Researcher: The target is an HTH hxlR-type domain-containing protein from Methanobacteriaceae.

Target sequence: MAKFESNYCPVNETLKIISGKWHLLIIRDLFFGKTRFKEFKEDKPALSNKVLTECLKDLESNGLISKTNIDDSKITEYSLTEEGKRMNRILYELAMFTLEKDDTATDDESEEMTNIFKNTLNID

Starting nanobody, numbered sequentially along the chain: QWQLVESGGGLVQAGGSLRLSCTASGFSIAHFVMGWYRQTAGNEREWVAFINQFGRASYADSVKGRFTISRDNAKNTVYLQMNSLKPEDTAVYYCAAFGMKGDYVKYYWGQGTPVTVSS

The two are predicted to dock like this:
């Protein structure tokens, strides 16, 4: 395979698409049912309008999300594309890394949060 | 603003069946993970079933094969079909929706519907 014999790293190529923490966190929010600009921004004091706009543009240009106009109104909704849904296992492993380290949660609490993420992210 | 209202609870004999409903108002369930929990007196609330926005269901071991969660997005309603009921299924059943508030997972709860299974 000529491509894999050169300077190629699949992890690095993915990181070019998800170039900051907000890219993954917005994908997480979409899995959790948020669909609108103001919903992504709500209760995130570190997230500026400019950064959120750039993040949504990046995600759309990379084919991970799409936007639709709900009706003749100016309401825009965002949704995951089929490609965007394939980020689910990345989000799951981020969550599991944290939960496996957490000595302060009971086994039942950890199992509950694991089940929430497995179901939300459509993980078998 | 957001409300979840359970119905369909009641008294049923062991081995019987019951169908719980949970209707949402103020939001569409179409994009949300929906779930059922239950709580018996003196115990912590335990999860029973989840159904995600893609229709994938998951169940606690204690109810697998007996309970079925489903959703009807047109009616904005989630169901829990409970078959082969046992006295240990006696509990208050709560509907839940799961979302993010900022960076925290947030539960949105209904008020509960009581289910009593007599032997």

Modeller: All structures and changes in binding here are computed predictions, unconfirmed by measurement.

Researcher: Is the first trial, F50L with N52T, an improvement over the starting nanobody?

Modeller: No, it's a predicted step backward. In the binder's CDR2, Phe50 rests against target Asn115, Ile116 and Asn119, while Asn52 hydrogen-bonds to target Asn119 and Asn122. The variant can't be placed reliably, and neither swap can be blamed alone.

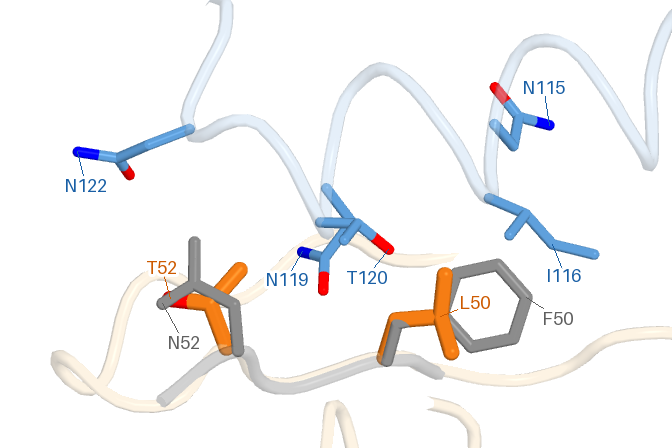
F50L and N52T overlaid on the earlier pose near target Asn115, Ile116, Asn119 and Asn122, with old side chains gray, new ones orange and target residues blue. These views use one predicted model apiece and draw its polar contacts as dashes; some don't hold up in repeat predictions, and the text doesn't count them.

Researcher: Would you expect F50P to help the binder engage?

Modeller: No, predicted engagement seems unaffected. Proline touches only target Asn119, while binder Arg56 gains a hydrogen bond to the target's Asn122 backbone. That may offset the lost packing, or the ring may be dispensable here.

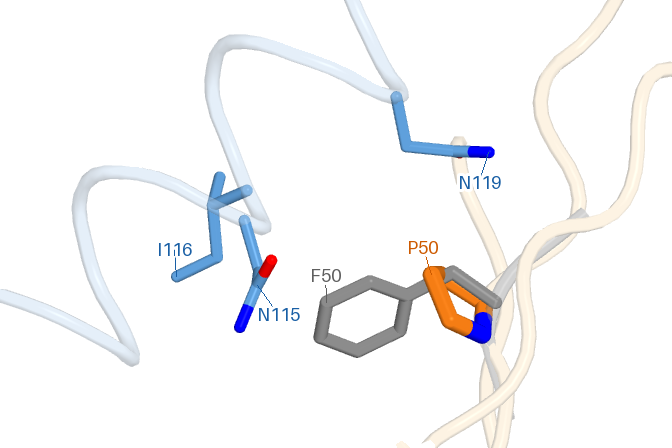
F50P beside target Asn115, Ile116 and Asn119.

Researcher: What's the binding outcome of N52L?

Modeller: A large predicted reduction, with no dependable model of the complex. Leucine is close to asparagine in size, but its side chain can't hydrogen-bond, so losing the amide's bonds around target Asn119 and Asn122 is the likely cost.

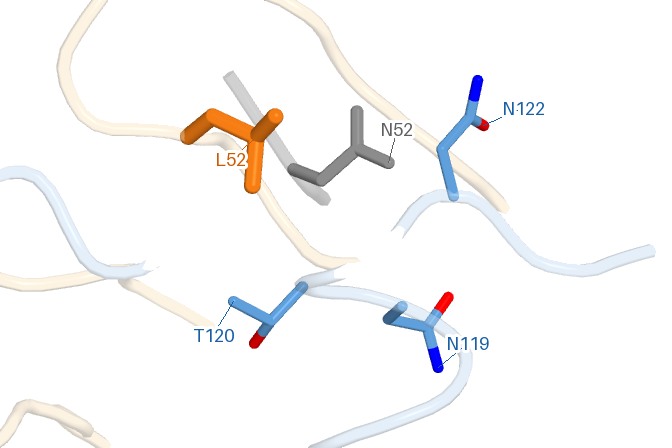
N52L beside target Asn119, Thr120 and Asn122.

Researcher: Is M100D deleterious to binding?

Modeller: Yes, it's predicted to be. Met100 in the binder's CDR3 lies against target Arg28 and Phe32, and its backbone bonds to target Lys34. Aspartate's placement is uncertain, but a short, charged group probably can't replace that nonpolar packing.

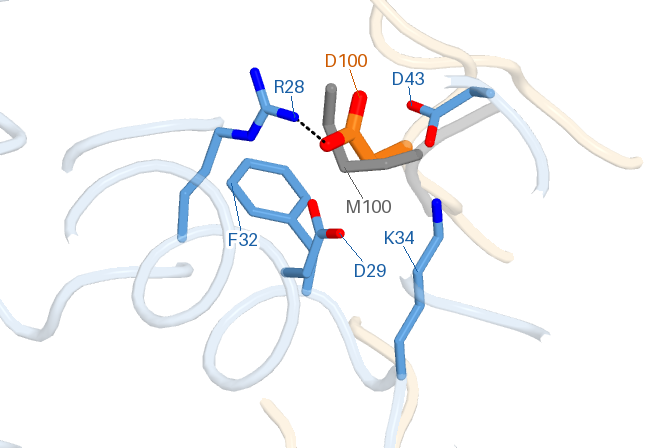
M100D near target Arg28, Phe32 and Lys34.

Researcher: Does F98I improve on the best design so far?

Modeller: Yes, it's a predicted improvement, and it carries forward. Both side chains meet Ile116 on a target helix. The smaller, branched isoleucine may fit more comfortably, though the contacts don't explain the gain.

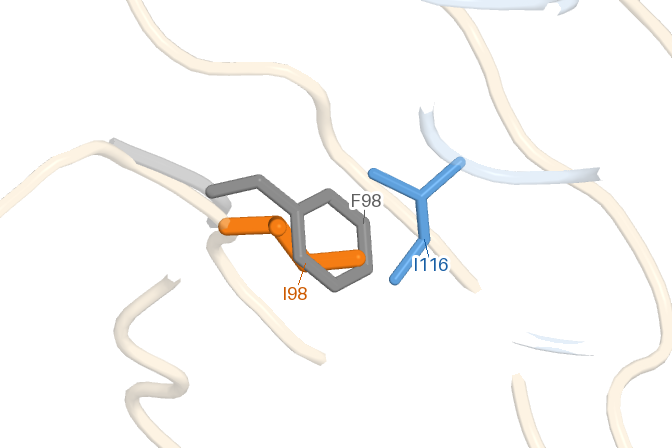
F98I beside target Ile116.

Researcher: Would you expect Q53I to help?

Modeller: Yes, it's expected to help greatly, and it joins F98I. The binder's Gln53 hydrogen-bonds to the backbone of target Leu30 and Phe31. Isoleucine instead settles against Gly33 in a target loop, and binder His31 gains a hydrogen bond to that glycine's backbone. Glycine leaves the main chain accessible, which may favor close nonpolar packing.

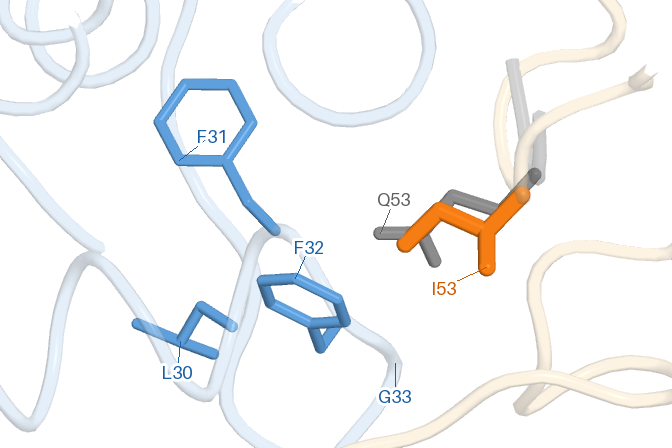
Q53I near target Leu30, Phe31 and Gly33.

Researcher: What does S58G do to binding?

Modeller: It reduces predicted binding. The binder's Ser58 touches and hydrogen-bonds to target Asn119, whereas glycine hardly reaches it. The missing hydroxyl is a plausible cause.

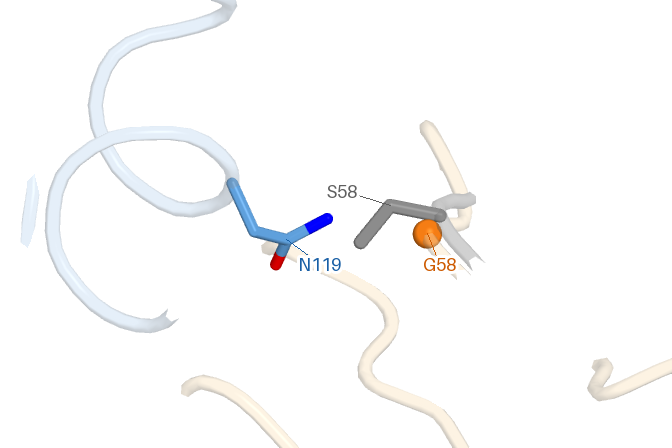
S58G beside target Asn119.

Researcher: Is F50T with M100D deleterious?

Modeller: Yes, severely so in the prediction. Threonine keeps contact with target Asn119 but gives up Asn115 and Ile116. Aspartate leaves target Arg28 and Phe32 and only grazes Lys34, and binder His31 stops packing against target Gly33. This fits the earlier M100D result, though the two swaps' shares can't be separated.

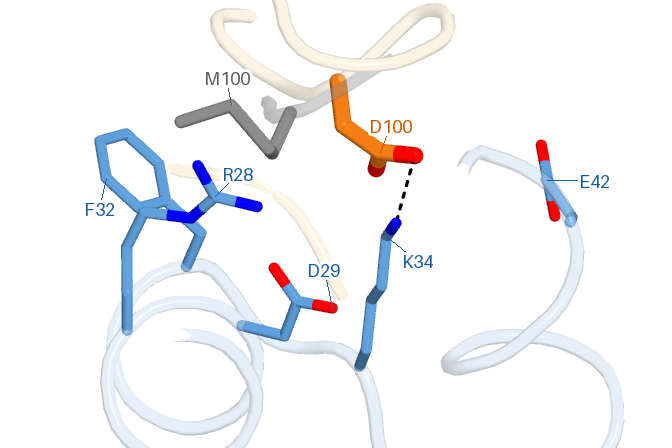
M100D near target Arg28, Phe32 and Lys34.

Researcher: Is M100L an improvement over the best design so far?

Modeller: No, it's modelled as on par, so methionine stays. Leucine still covers target Arg28 and Phe32 and adds Asp29. The backbone bond to target Lys34 disappears, as does the one from binder Gly102 to target Arg28, suggesting that nonpolar packing matters more here than those bonds.

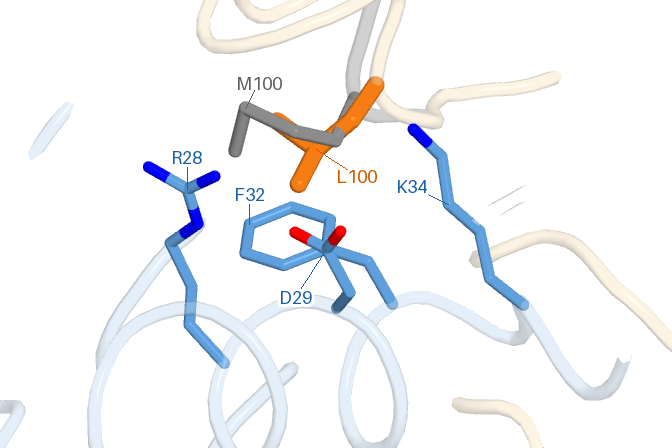
M100L near target Arg28, Asp29, Phe32 and Lys34.

Researcher: Would you expect S58T with Y107R to help engagement?

Modeller: Yes, the pair is predicted to help, and both carry forward. Threonine preserves serine's contacts with target Asn119. Arginine trades tyrosine's hydrogen bond to target Glu112 and contact with Ile116 for a salt bridge to Glu112. Binder Trp47 now also touches that glutamate, and binder Phe50 gains a backbone bond to target Asn119, although binder Glu44 approaches the like-charged target Glu109. Charge pairing could explain the gain, but neither swap is tested alone.

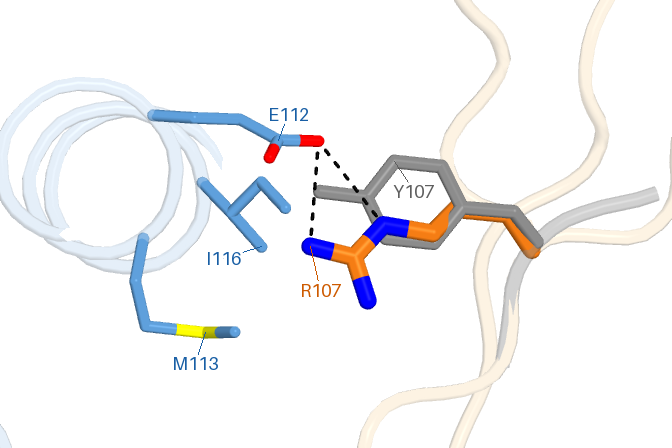
Y107R near target Glu112, Met113 and Ile116.

Researcher: What's the binding outcome of F50R?

Modeller: A predicted reduction. Arginine forms a salt bridge with target Glu112 and retains Ile116 and Asn119, but loses Asn115 and the backbone bond to Asn119. Binder Trp47 also comes away from target Glu112 and Asn115. With binder Arg107 already pairing with that glutamate, another positive charge may not repay the disruption.

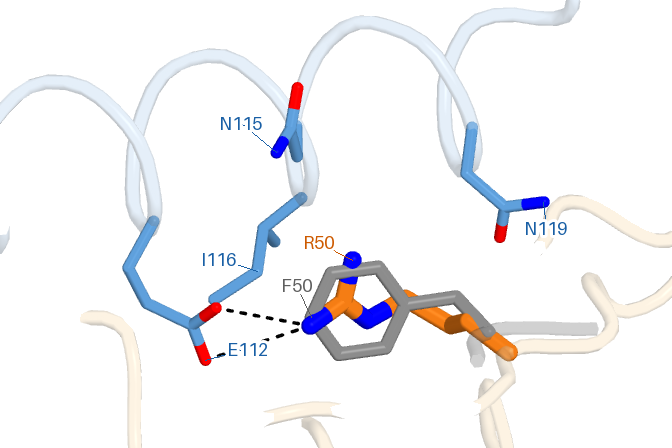
F50R near target Glu112, Asn115, Ile116 and Asn119.

Researcher: Is V33Y with G102M deleterious to binding?

Modeller: Yes, the computed loss is large. The binder's Val33 sits against target Thr120, whereas tyrosine reaches target Ile116 and hydrogen-bonds to Asn119. Methionine exchanges glycine's backbone bond to target Arg28 for contacts with target Trp22, Leu25 and Lys44. Meanwhile, binder Phe54 loses target Phe31, binder Ile98 loses target Ile116, and binder Phe50 loses its backbone bond. Added bulk at either site may displace these neighbors.

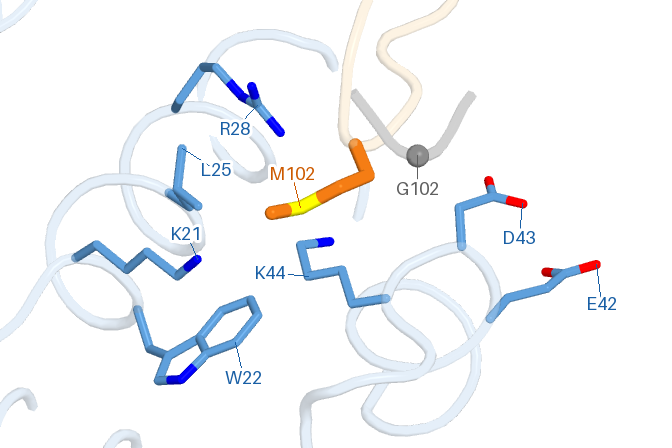
G102M near target Trp22, Leu25, Arg28 and Lys44.

Researcher: Is R56K with V105L an improvement?

Modeller: No, it's predicted to be on par, and neither is kept. Lysine reproduces arginine's contacts, including the salt bridge to target Asp124. Leucine, like valine, meets target Met113 and Ile116, but exchanges Phe117 for Phe32. Both swaps conserve their chemistry, and new contacts between binder Trp47 and target Glu111 bring no evident benefit.

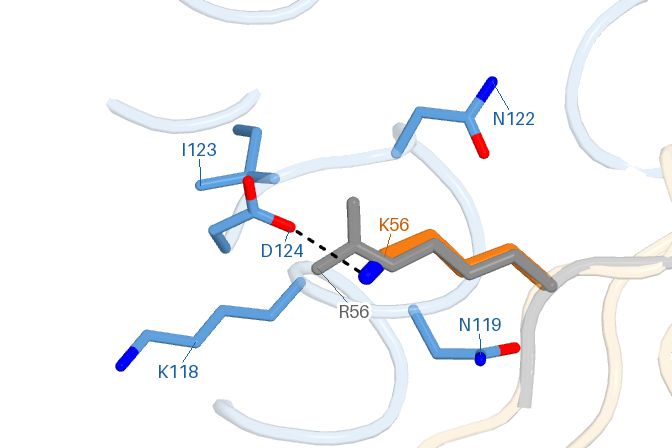
R56K near target Asn119, Asn122 and Asp124.

Researcher: Would you expect F50N with D103Y to help?

Modeller: No, it's expected to hinder engagement. Of phenylalanine's contacts, asparagine retains only the packing against target Asn119, and binder Trp47 loses target Glu112. The binder's Asp103 only brushes target Arg28, while tyrosine leans on target Lys44. Thinner packing around binder position 50 might contribute, but proline is tolerated there in an earlier design, so the cause remains open.

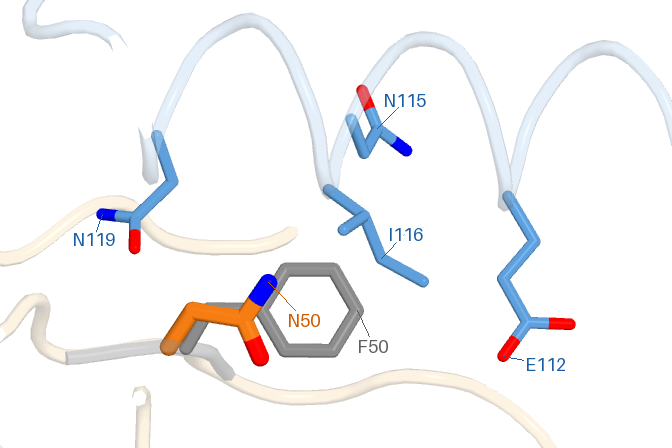
F50N near target Glu112, Asn115, Ile116 and Asn119.

Researcher: What's the outcome of M100L with R107K?

Modeller: No meaningful shift in predicted binding, so neither is adopted. Lysine maintains the salt bridge to target Glu112, and leucine again covers target Arg28, Asp29 and Phe32. The backbone bonds to target Arg28 and Lys34 go, and binder Val105 loses target Ile116, but binder Glu44 also moves clear of target Glu109. The preserved charge and packing seem sufficient.

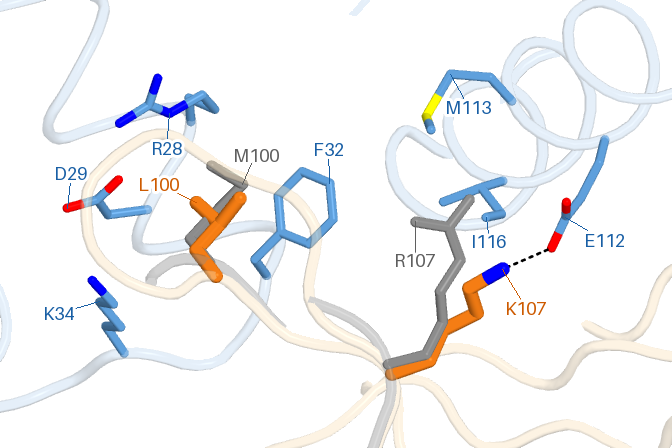
M100L and R107K near target Arg28, Asp29, Phe32 and Glu112.

Researcher: Is V105F deleterious?

Modeller: No, it's modelled as neutral, and valine stays. Phenylalanine keeps target Met113 and Ile116 but loses Phe117. Binder Trp47 gains contacts with target Glu111, while binder Gly102 loses its bond to target Arg28 and the two like-charged glutamates separate. This nonpolar patch appears to accept several side-chain sizes.

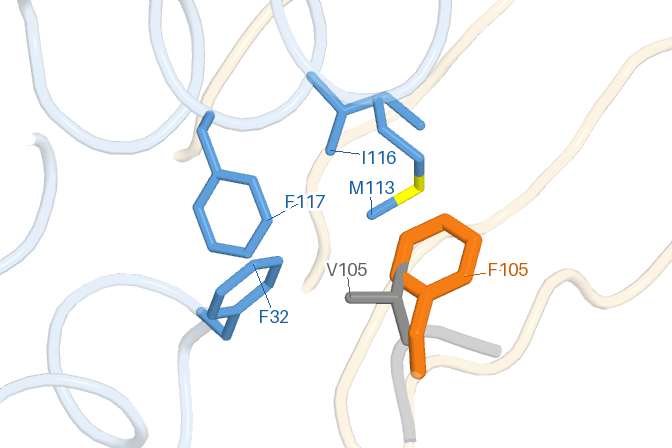
V105F near target Phe32, Met113, Ile116 and Phe117.

Researcher: Which design is best overall?

Modeller: The one carrying Q53I, S58T, F98I and Y107R. It has a confidently modelled interface and is predicted to bind far better than the start.

Its sequence: QWQLVESGGGLVQAGGSLRLSCTASGFSIAHFVMGWYRQTAGNEREWVAFINIFGRATYADSVKGRFTISRDNAKNTVYLQMNSLKPEDTAVYYCAAIGMKGDYVKRYWGQGTPVTVSS

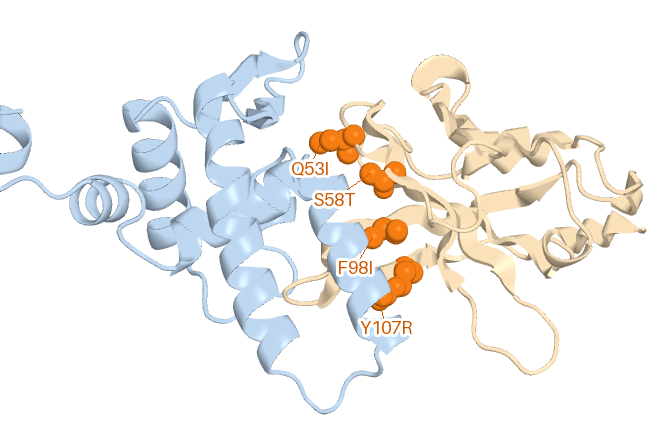
The whole final complex, with the target pale blue, the binder pale orange and side chains that differ from the start as orange spheres.

Researcher: What does this target want from a binder?

Modeller: The predictions favor hydrogen bonds around target Asn119 and Asn122, supplied by binder Asn52 and a small hydroxyl-bearing residue at 58. They favor nonpolar packing nearby: isoleucine at binder 53 against target Gly33, isoleucine at 98 against target Ile116, and methionine or leucine at 100 against target Arg28 and Phe32. Binder position 105 accepts valine, leucine or phenylalanine. Arginine or lysine suits binder 56 and 107, opposite target Asp124 and Glu112 respectively, though that evidence comes from paired swaps.

On the binder, the predictions argue against leucine at 52, glycine at 58, aspartate at 100, and enlarging 33 and 102 together. At 50, phenylalanine remains a reasonable choice: proline is tolerated, arginine fares worse, and leucine, threonine and asparagine appear only in pairs that lose ground.